A tyrosine on one helix of the target, next in sequence to a glycine, offers a broad aromatic face near the edge of a β-strand. The target is a bacterial protein containing a HicB-like antitoxin domain, and the binder is a nanobody. All structures and binding changes described here are computed predictions, not experimental observations.

Target sequence: MEYTYTVIYEPAEDDGYLVHVPALNGATTHGTTKAEARAMAKDMIQGYIESLLKGGQLPPEESKGAYRGERVTVKIRVSVTV

Starting nanobody: QVQLVESGGGLVQPGGSLRLSCAASGFTFSSSYMAWFRQAPGKEREGVSWLDPSGNLKTYVDSVKDRFTISRHNANNTVYLQMNMLKPEDTAIYYCAATKRRYIIPLENNYDYWGQGTQVTVSS

Predicted complex (target, then binder):
Amino acid sequence: MEYTYTVIYEPAEDDGYLVHVPALNGATTHGTTKAEARAMAKDMIQGYIESLLKGGQLPPEESKGAYRGERVTVKIRVSVTV
Amino acid sequence: QVQLVESGGGLVQPGGSLRLSCAASGFTFSSSYMAWFRQAPGKEREGVSWLDPSGNLKTYVDSVKDRFTISRHNANNTVYLQMNMLKPEDTAIYYCAATKRRYIIPLENNYDYWGQGTQVTVSS
Repeated sequence: MEYTYTVIYEPAEDDGYLVHVPALNGATTHGTTKAEARAMAKDMIQGYIESLLKGGQLPPEESKGAYRGERVTVKIRVSVTV
Repeated sequence: QVQLVESGGGLVQPGGSLRLSCAASGFTFSSSYMAWFRQAPGKEREGVSWLDPSGNLKTYVDSVKDRFTISRHNANNTVYLQMNMLKPEDTAIYYCAATKRRYIIPLENNYDYWGQGTQVTVSS
């Protein structure tokens, strides 16, 4: 399963980037470079979705809005109950 | 063996302040993301505040913003929660939690280590 969310990067005080994902309530991380921040965003989105699925919840829909951000896609392996 | 031990809870009047401490051992505290959760009687446990290893990335649930401040002192392996302008609805058992993940997710199943909690009671 693939999930795509908008990621917002904001400059942090220490030359790094704060990472927010509006569709994922409360999700935030930091990277010291843009490349690290993007990697952390992908990892965080994957962890968030996996935690929701383990808790029996569906992933939220992507936020609809005029966000200044990058669209990031993650692949989640769905457990097959057969 | 990982341990998280909370302290500093107690009885306080509305409008009062308390400072919670969480002493950590048995893992690399300086690289860990820390959190406070709370559970009021008859309610599900909810996230309160989250903090990255540097102490610079701090987040809060809306109901405590501008009243609570999370911080850490890595040399002492301790995380703190300063609680000001306390309200009766803040009455709960407060739990310290830690994760090895390198991000803040407010879902409690992302936290690997938990303390036993400290009681905070806000009442006349």

Numbering runs sequentially along each chain rather than following an antibody scheme. The starting interface comes mostly from the binder's CDR3. Its R102 and I104 form backbone hydrogen bonds with target strand residues T29 and T28, respectively, and R102 also pairs with target E36. Binder Y103, I105, L107 and N109 follow the target helix from D43 past Y48 to L52, while P106 meets target loop residue G26. From CDR2, L57 rests against the target's T28 and T29. The starting design is the initial lead.

With N109D and N110F in CDR3, the first candidate is predicted to grip the target worse. Binder N109 touches target S51 and hydrogen-bonds to its backbone, whereas aspartate, which cannot donate a side-chain hydrogen bond, keeps no steady contact. F110 turns a marginal approach to S51 into packing against target Y48 and S51, but the pair as a whole is unfavorable and is dropped.

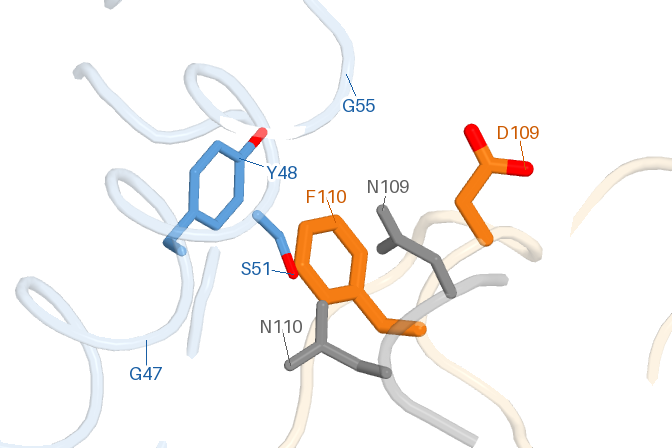
N109D and N110F are shown near target G47, Y48, S51 and G55, with old side chains in gray, new ones in orange and target residues in blue. In every panel, a dashed line is a polar contact in that particular model; some don't hold up in repeat predictions, and the text doesn't count them.

R101S, also in CDR3, pushes predicted binding downward. The arginine only grazes target G47, and serine makes no lasting contact. Elsewhere, binder P106 gains target Y48 and N109 loses its hydrogen bond to the S51 backbone. The arginine may help position the loop or complement the target's acidic surface, and it stays.

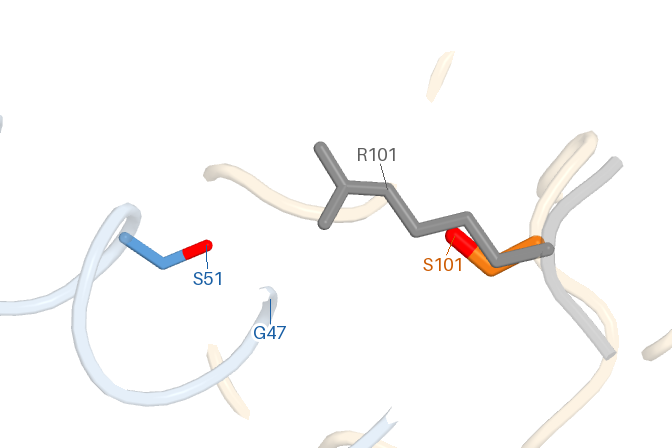
R101S is shown with target G47 and S51.

In a word, the prediction for the CDR2 pair P53G and N56R is better. Position 53 has no steady target contact before or after, but R56 forms a salt bridge with target D14 that the shorter, neutral asparagine cannot. Binder N109 also adds a hydrogen bond to target S51. The charge pair is a plausible source of the gain, though added flexibility from glycine may contribute. This candidate becomes the current lead.

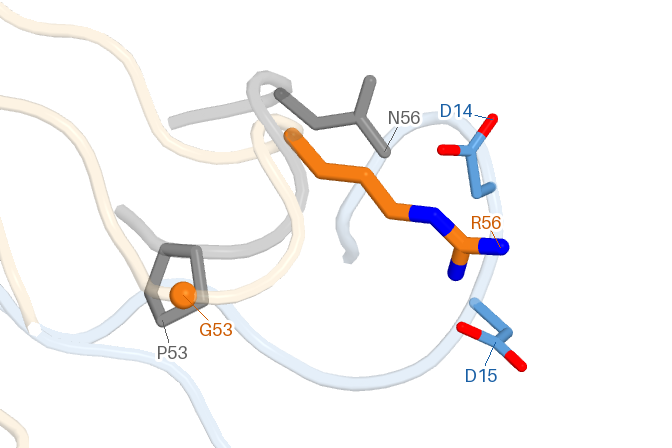
N56R and P53G are shown with target D14 and D15.

In comparison to the current lead, the binder carrying I105W shows a large loss of predicted affinity. I105 lies against target G47 and Y48, where the missing side chain of glycine allows a close approach to the helix. With tryptophan, no reliable complex is obtained. The indole probably does not fit this space, and isoleucine is retained.

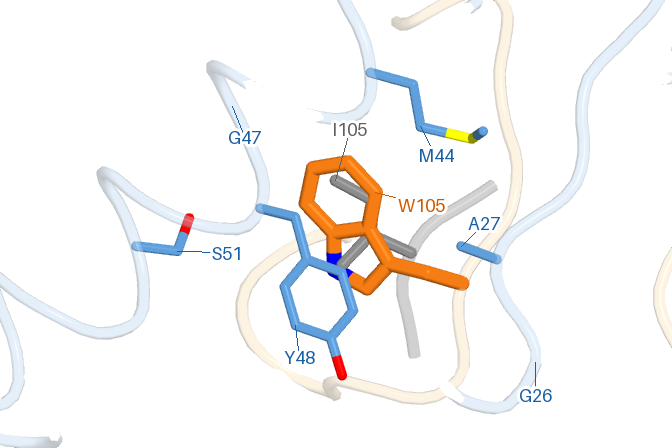
I105W is shown with target G26, A27, M44, G47, Y48 and S51.

The I104L and N109G candidate is predicted to bind far less strongly than the current lead. The mutations alter both the residue paired with target T28 and the one hydrogen-bonded to target S51. The binder's placement becomes too uncertain to assign new contacts or to separate the two effects, and neither mutation is kept.

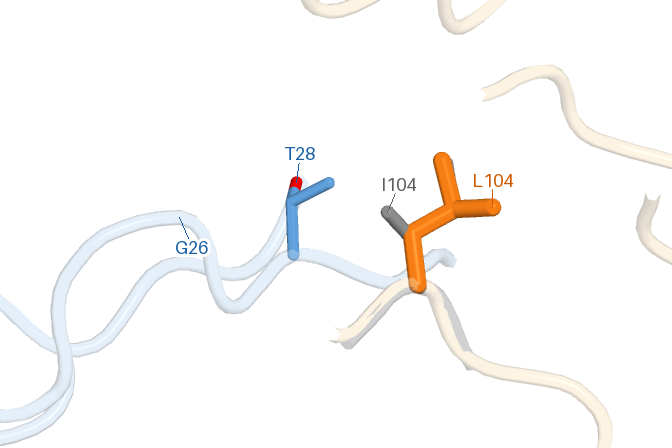
I104L is shown with target G26 and T28.

Bearing L57N and I104Y, the binder is expected to bind much less strongly. In CDR2, the polar N57 touches target L18 instead of leucine's partners, T28 and T29. Y104 preserves the backbone hydrogen bond and packing with T28, and binder N110 gains a hydrogen bond to target S51. These contacts do not readily explain so large a drop. The lead is unchanged.

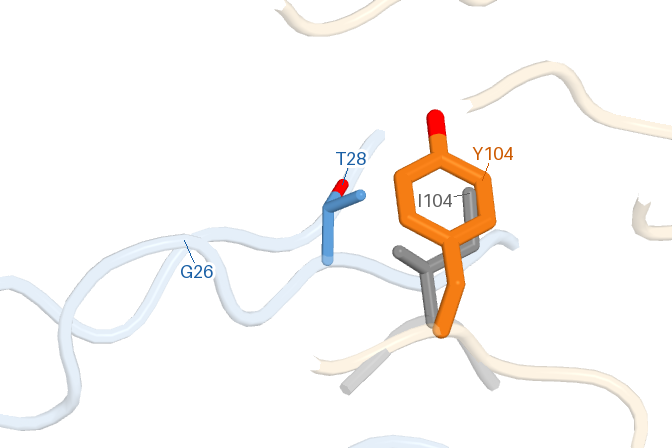
I104Y is shown with target G26 and T28.

With Y103R, the binder grips the target better in the prediction. The tyrosine lies against target D43 and M44. Arginine keeps the M44 contact while adding a salt bridge to D43 and a hydrogen bond to its backbone, so it appears well suited to an acid beside a nonpolar side chain. Binder R101 now also pairs with D43, L57 trades target T29 for L18, and N109 loses its extra hydrogen bond to target S51. Y103R joins the current lead.

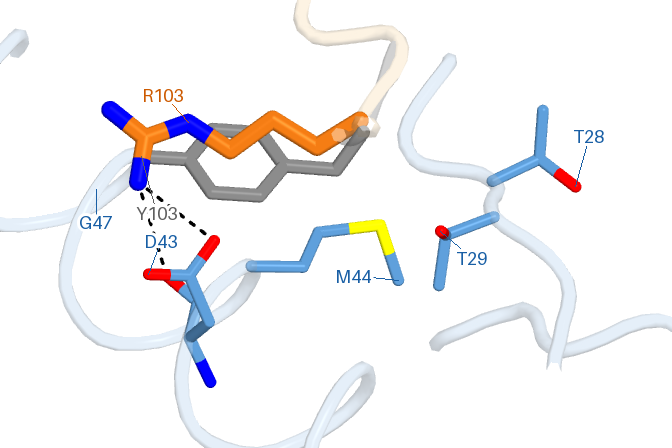
Y103R is shown with target T28, T29, D43, M44 and G47.

R56A with I104V pushes predicted binding sharply downward. Alanine gives up the salt bridge to target D14, and the adjacent binder L57 loses target L18. Valine, β-branched like isoleucine but smaller, maintains both the backbone bond and the packing with target T28. The visible losses are in CDR2, although a cost from valine cannot be excluded. Both mutations are discarded.

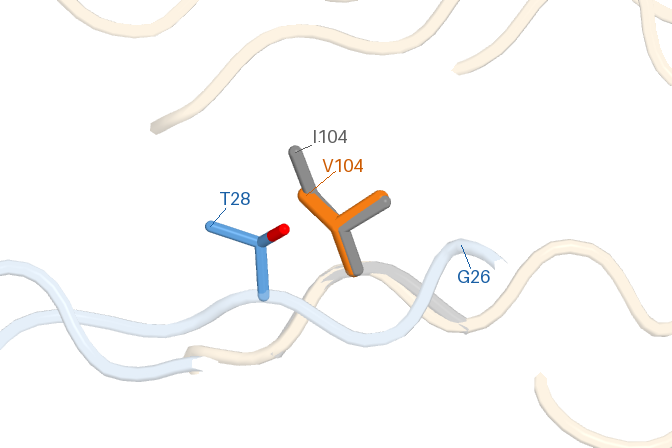
I104V is shown with target G26 and T28.

The one-word summary of the prediction for T59R is neutral. This CDR2 threonine scarcely reaches target T28, while the longer arginine lies against it without forming a salt bridge. Extra contact at this margin seems to bring little, and the lead keeps threonine.

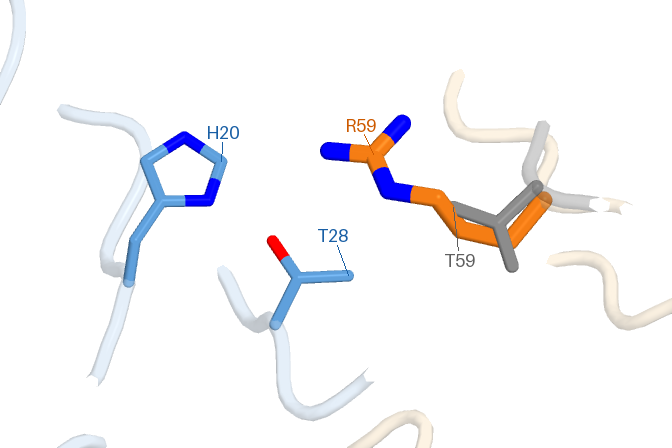
T59R is shown with target H20 and T28.

Relative to the current lead, the candidate carrying I105F and P106D shows a large drop in computed affinity. F105 retains isoleucine's contacts with target M44, G47 and Y48 and adds A27. D106 replaces proline's packing against target G26 and Y48 with hydrogen bonds to N25 and Y48. Meanwhile, binder R101 loses its salt bridge to target D43, and R103 loses both M44 and its bond to the D43 backbone. A bulkier side chain, the loss of proline's rigidity, or both may displace the loop. The pair is rejected.

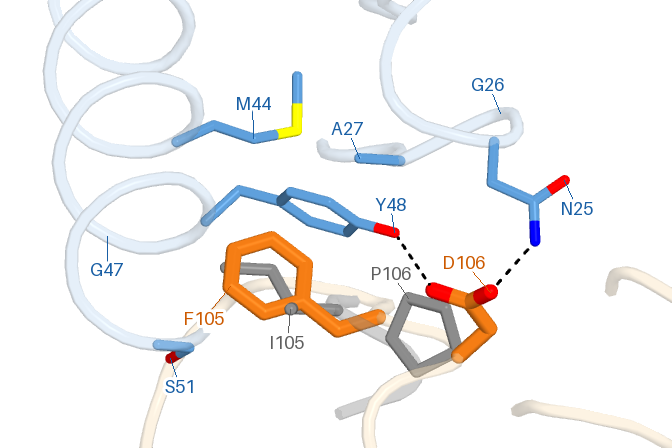
I105F and P106D are shown with target N25, G26, A27, M44, G47, Y48 and S51.

Assessed on its own, I105L is predicted to bind far less strongly than the current lead. Leucine still touches target G47 and Y48 but exchanges M44 for A27, while binder N109 regains a hydrogen bond to target S51. Because leucine and isoleucine are isomers, the result suggests that this position depends on shape as well as hydrophobicity. I105 remains.

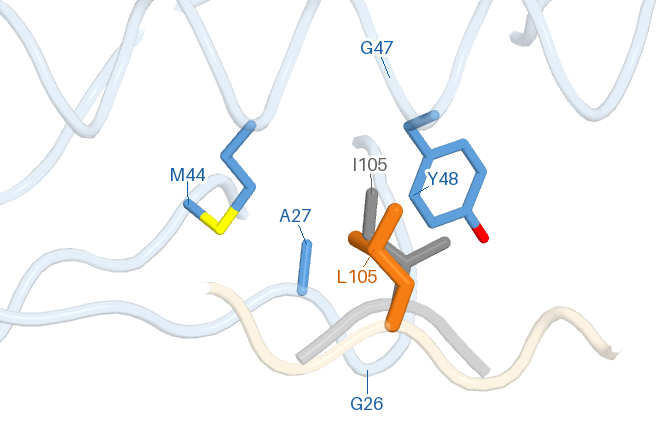
I105L is shown with target G26, A27, M44, G47 and Y48.

Bearing R56Y together with I105L, the binder has much weaker predicted binding. Y56 replaces the salt bridge to target D14 with packing against A12 and E13 and a hydrogen bond to the E13 backbone. Binder L57 shifts from target L18 to T29, and the changes at L105 and N109 repeat those just described. Since I105L alone is so costly, this candidate shows only that tyrosine fails to rescue it. The lead stands.

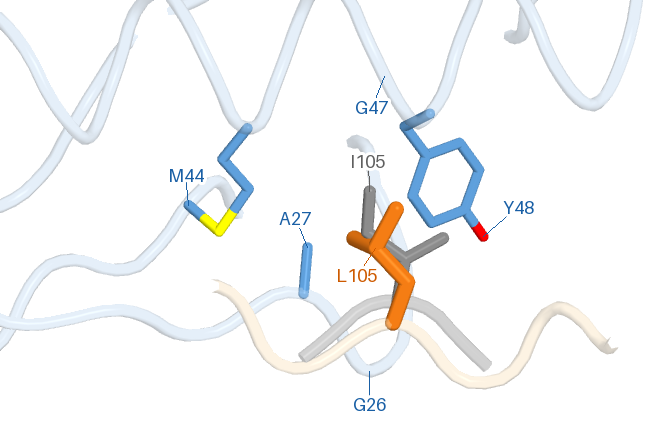
I105L is shown in the R56Y background with target G26, A27, M44, G47 and Y48.

With P106L and L107I, the binder is predicted to grip the target far worse. In the lead, these CDR3 residues both touch target Y48, with proline also meeting G26 and leucine reaching S51 and L52. The candidate yields no dependable binding geometry. Freeing the backbone and moving a side-chain branch could each disturb the fit around the tyrosine, and neither change is adopted.

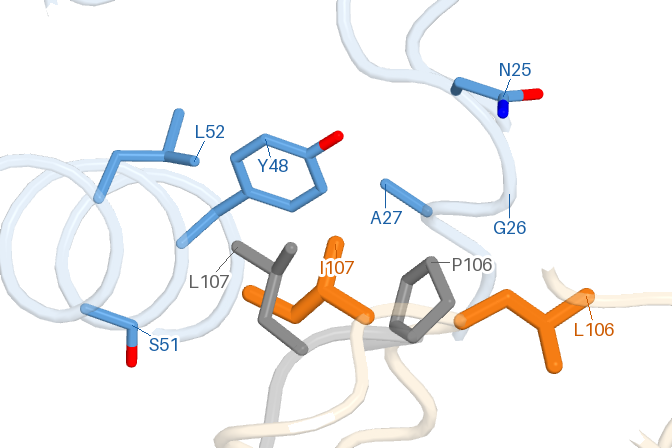
P106L and L107I are shown with target N25, G26, A27, Y48, S51 and L52.

Y33F with R56L moves predicted binding downward. In CDR1, phenylalanine loses tyrosine's faint contact with target T29. L56 still touches target D14 but cannot pair with its charge, and binder N109 adds a hydrogen bond to target S51. Placing a nonpolar side chain against an acid is a plausible cost, though it is not tested alone. The lead is retained.

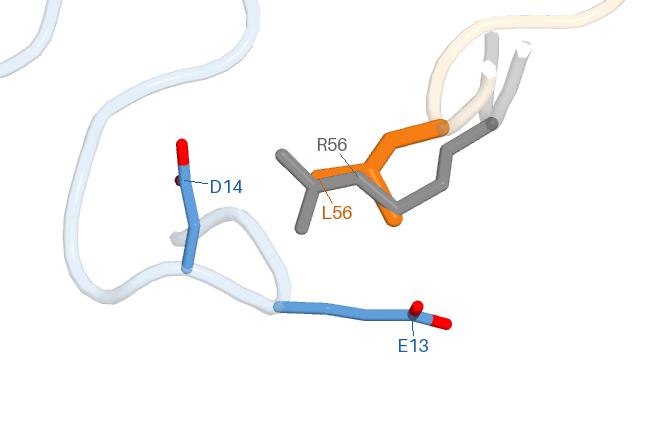
R56L is shown with target E13 and D14.

Summed up briefly, the prediction for R102I is far worse. Isoleucine preserves the backbone hydrogen bond to target T29 and the contact with M40, but the salt bridge to E36 disappears. Binder L57 also loses target L18. With the other local contacts intact, the charge pair appears to be a major part of what arginine supplies, and R102 stays.

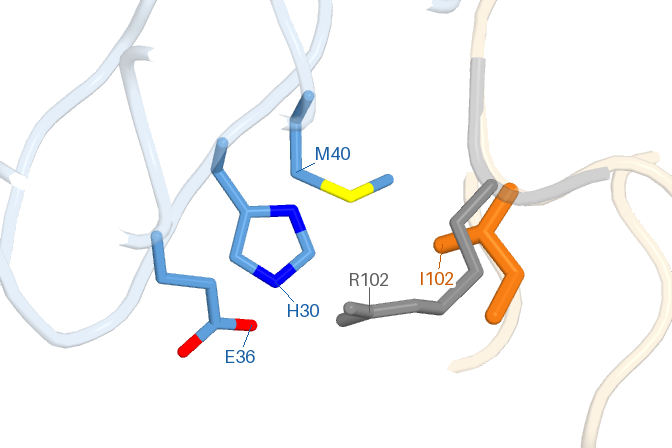
R102I is shown with target H30, E36 and M40.

Compared with the current lead, the binder carrying I104E and L107I shows a severe loss of predicted affinity. Glutamate puts a negative charge where isoleucine lies against target T28, and L107I reshapes the side chain facing target Y48, S51 and L52. The model cannot place this candidate with confidence, so the cause is unresolved and both mutations are set aside.

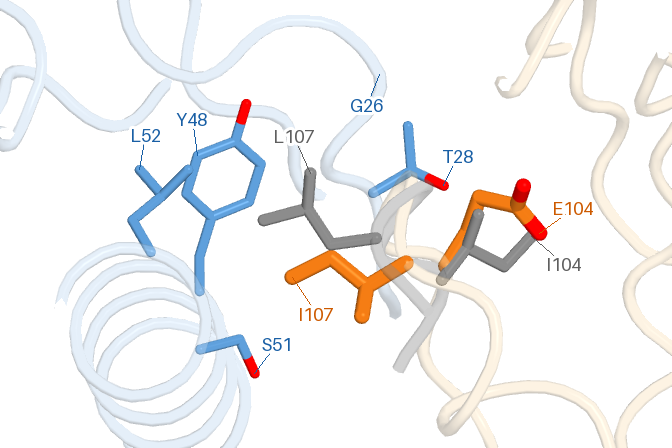
I104E and L107I are shown with target G26, T28, Y48, S51 and L52.

The Y33E and N109L candidate is computed to bind far less strongly than the current lead. E33 has no steady target contact. L109 keeps asparagine's contacts with target S51 and K54 but loses the hydrogen bond to the S51 backbone. Binder R103 also loses its bond to the target D43 backbone, while R56 gains packing and a hydrogen bond with target H30, and L57 gains T29. The lost bonds or the added charge near an acidic target could contribute. Neither mutation is carried forward.

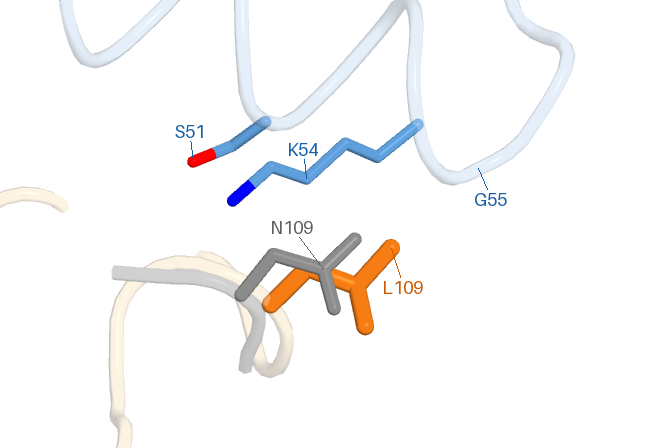
N109L is shown with target S51, K54 and G55.

Bearing R102P and P106G, the binder is expected to bind much more weakly. Proline at 102 removes the charge that pairs with target E36, along with the backbone NH available for strand hydrogen bonding. Glycine at 106 removes the ring that meets target G26 and Y48. No trustworthy complex results, and the lead is unchanged.

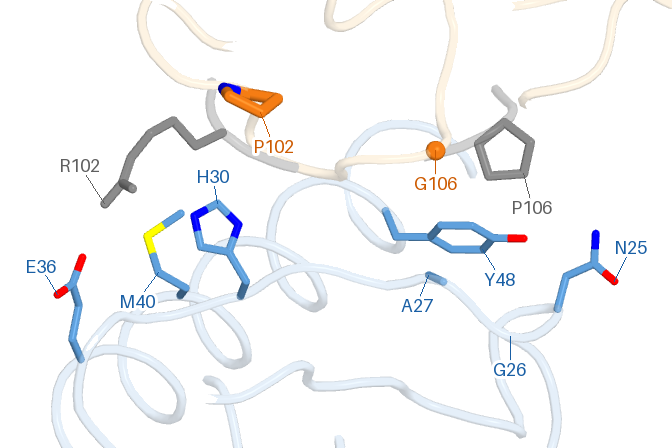
R102P and P106G are shown with target N25, G26, A27, H30, E36, M40 and Y48.

With R56W and N109Y, the binder is predicted to grip the target better. W56 gives up the salt bridge to target D14 and instead lies across A12, L18 and H30 on the strands. Y109 gives up the hydrogen bond to the target S51 backbone but covers S51, K54 and now G55. Binder R103 also gains packing against target D43. Broad aromatic contact seems to outweigh the lost polar interactions, although the gain cannot be assigned to either mutation alone. This candidate becomes the current lead.

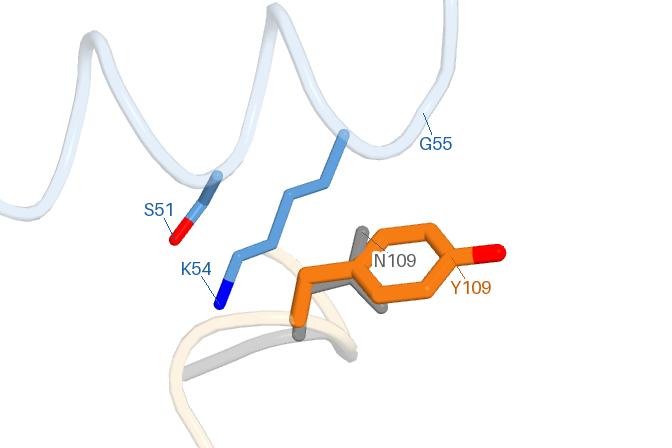
N109Y is shown with target S51, K54 and G55.

This last lead is the best design overall. It differs from the start by P53G, N56W, Y103R and N109Y, has a confidently modelled interface, and is predicted to bind far better.

Final nanobody: QVQLVESGGGLVQPGGSLRLSCAASGFTFSSSYMAWFRQAPGKEREGVSWLDGSGWLKTYVDSVKDRFTISRHNANNTVYLQMNMLKPEDTAIYYCAATKRRRIIPLEYNYDYWGQGTQVTVSS

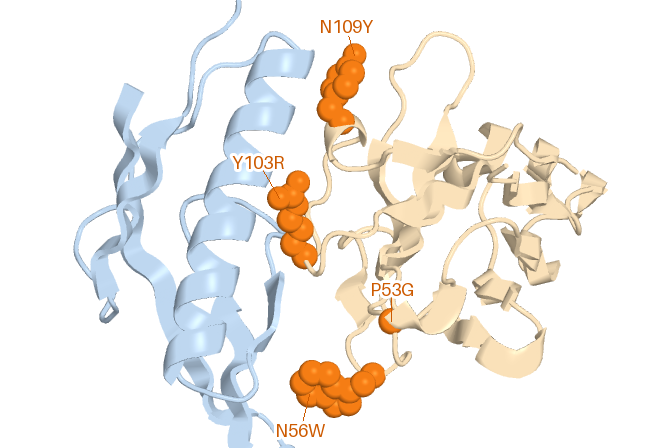
The final complex is shown with the target in pale blue, the binder in pale orange and the side chains that differ from the start as orange spheres.

The predictions favor a CDR3 that hydrogen-bonds through its backbone to the target strand at T28 and T29 while presenting arginines to the helical acids: R102 to E36, and R101 and R103 to D43. Beside these, they favor a closely fitted nonpolar run, with I104 against target T28, I105 against M44, G47 and Y48, and P106 and L107 around Y48. The preference for isoleucine at 105 is tested directly, whereas the evidence for 104, 106 and 107 comes only from paired mutations.

The edges of the site allow more change. There the predictions favor tryptophan at binder position 56, over target A12, L18 and H30, combined with tyrosine at 109, over target S51, K54 and G55. They argue against removing the arginines at 101 and 102, enlarging or rebranching I105, and accepting new contacts at the expense of the central CDR3 fit.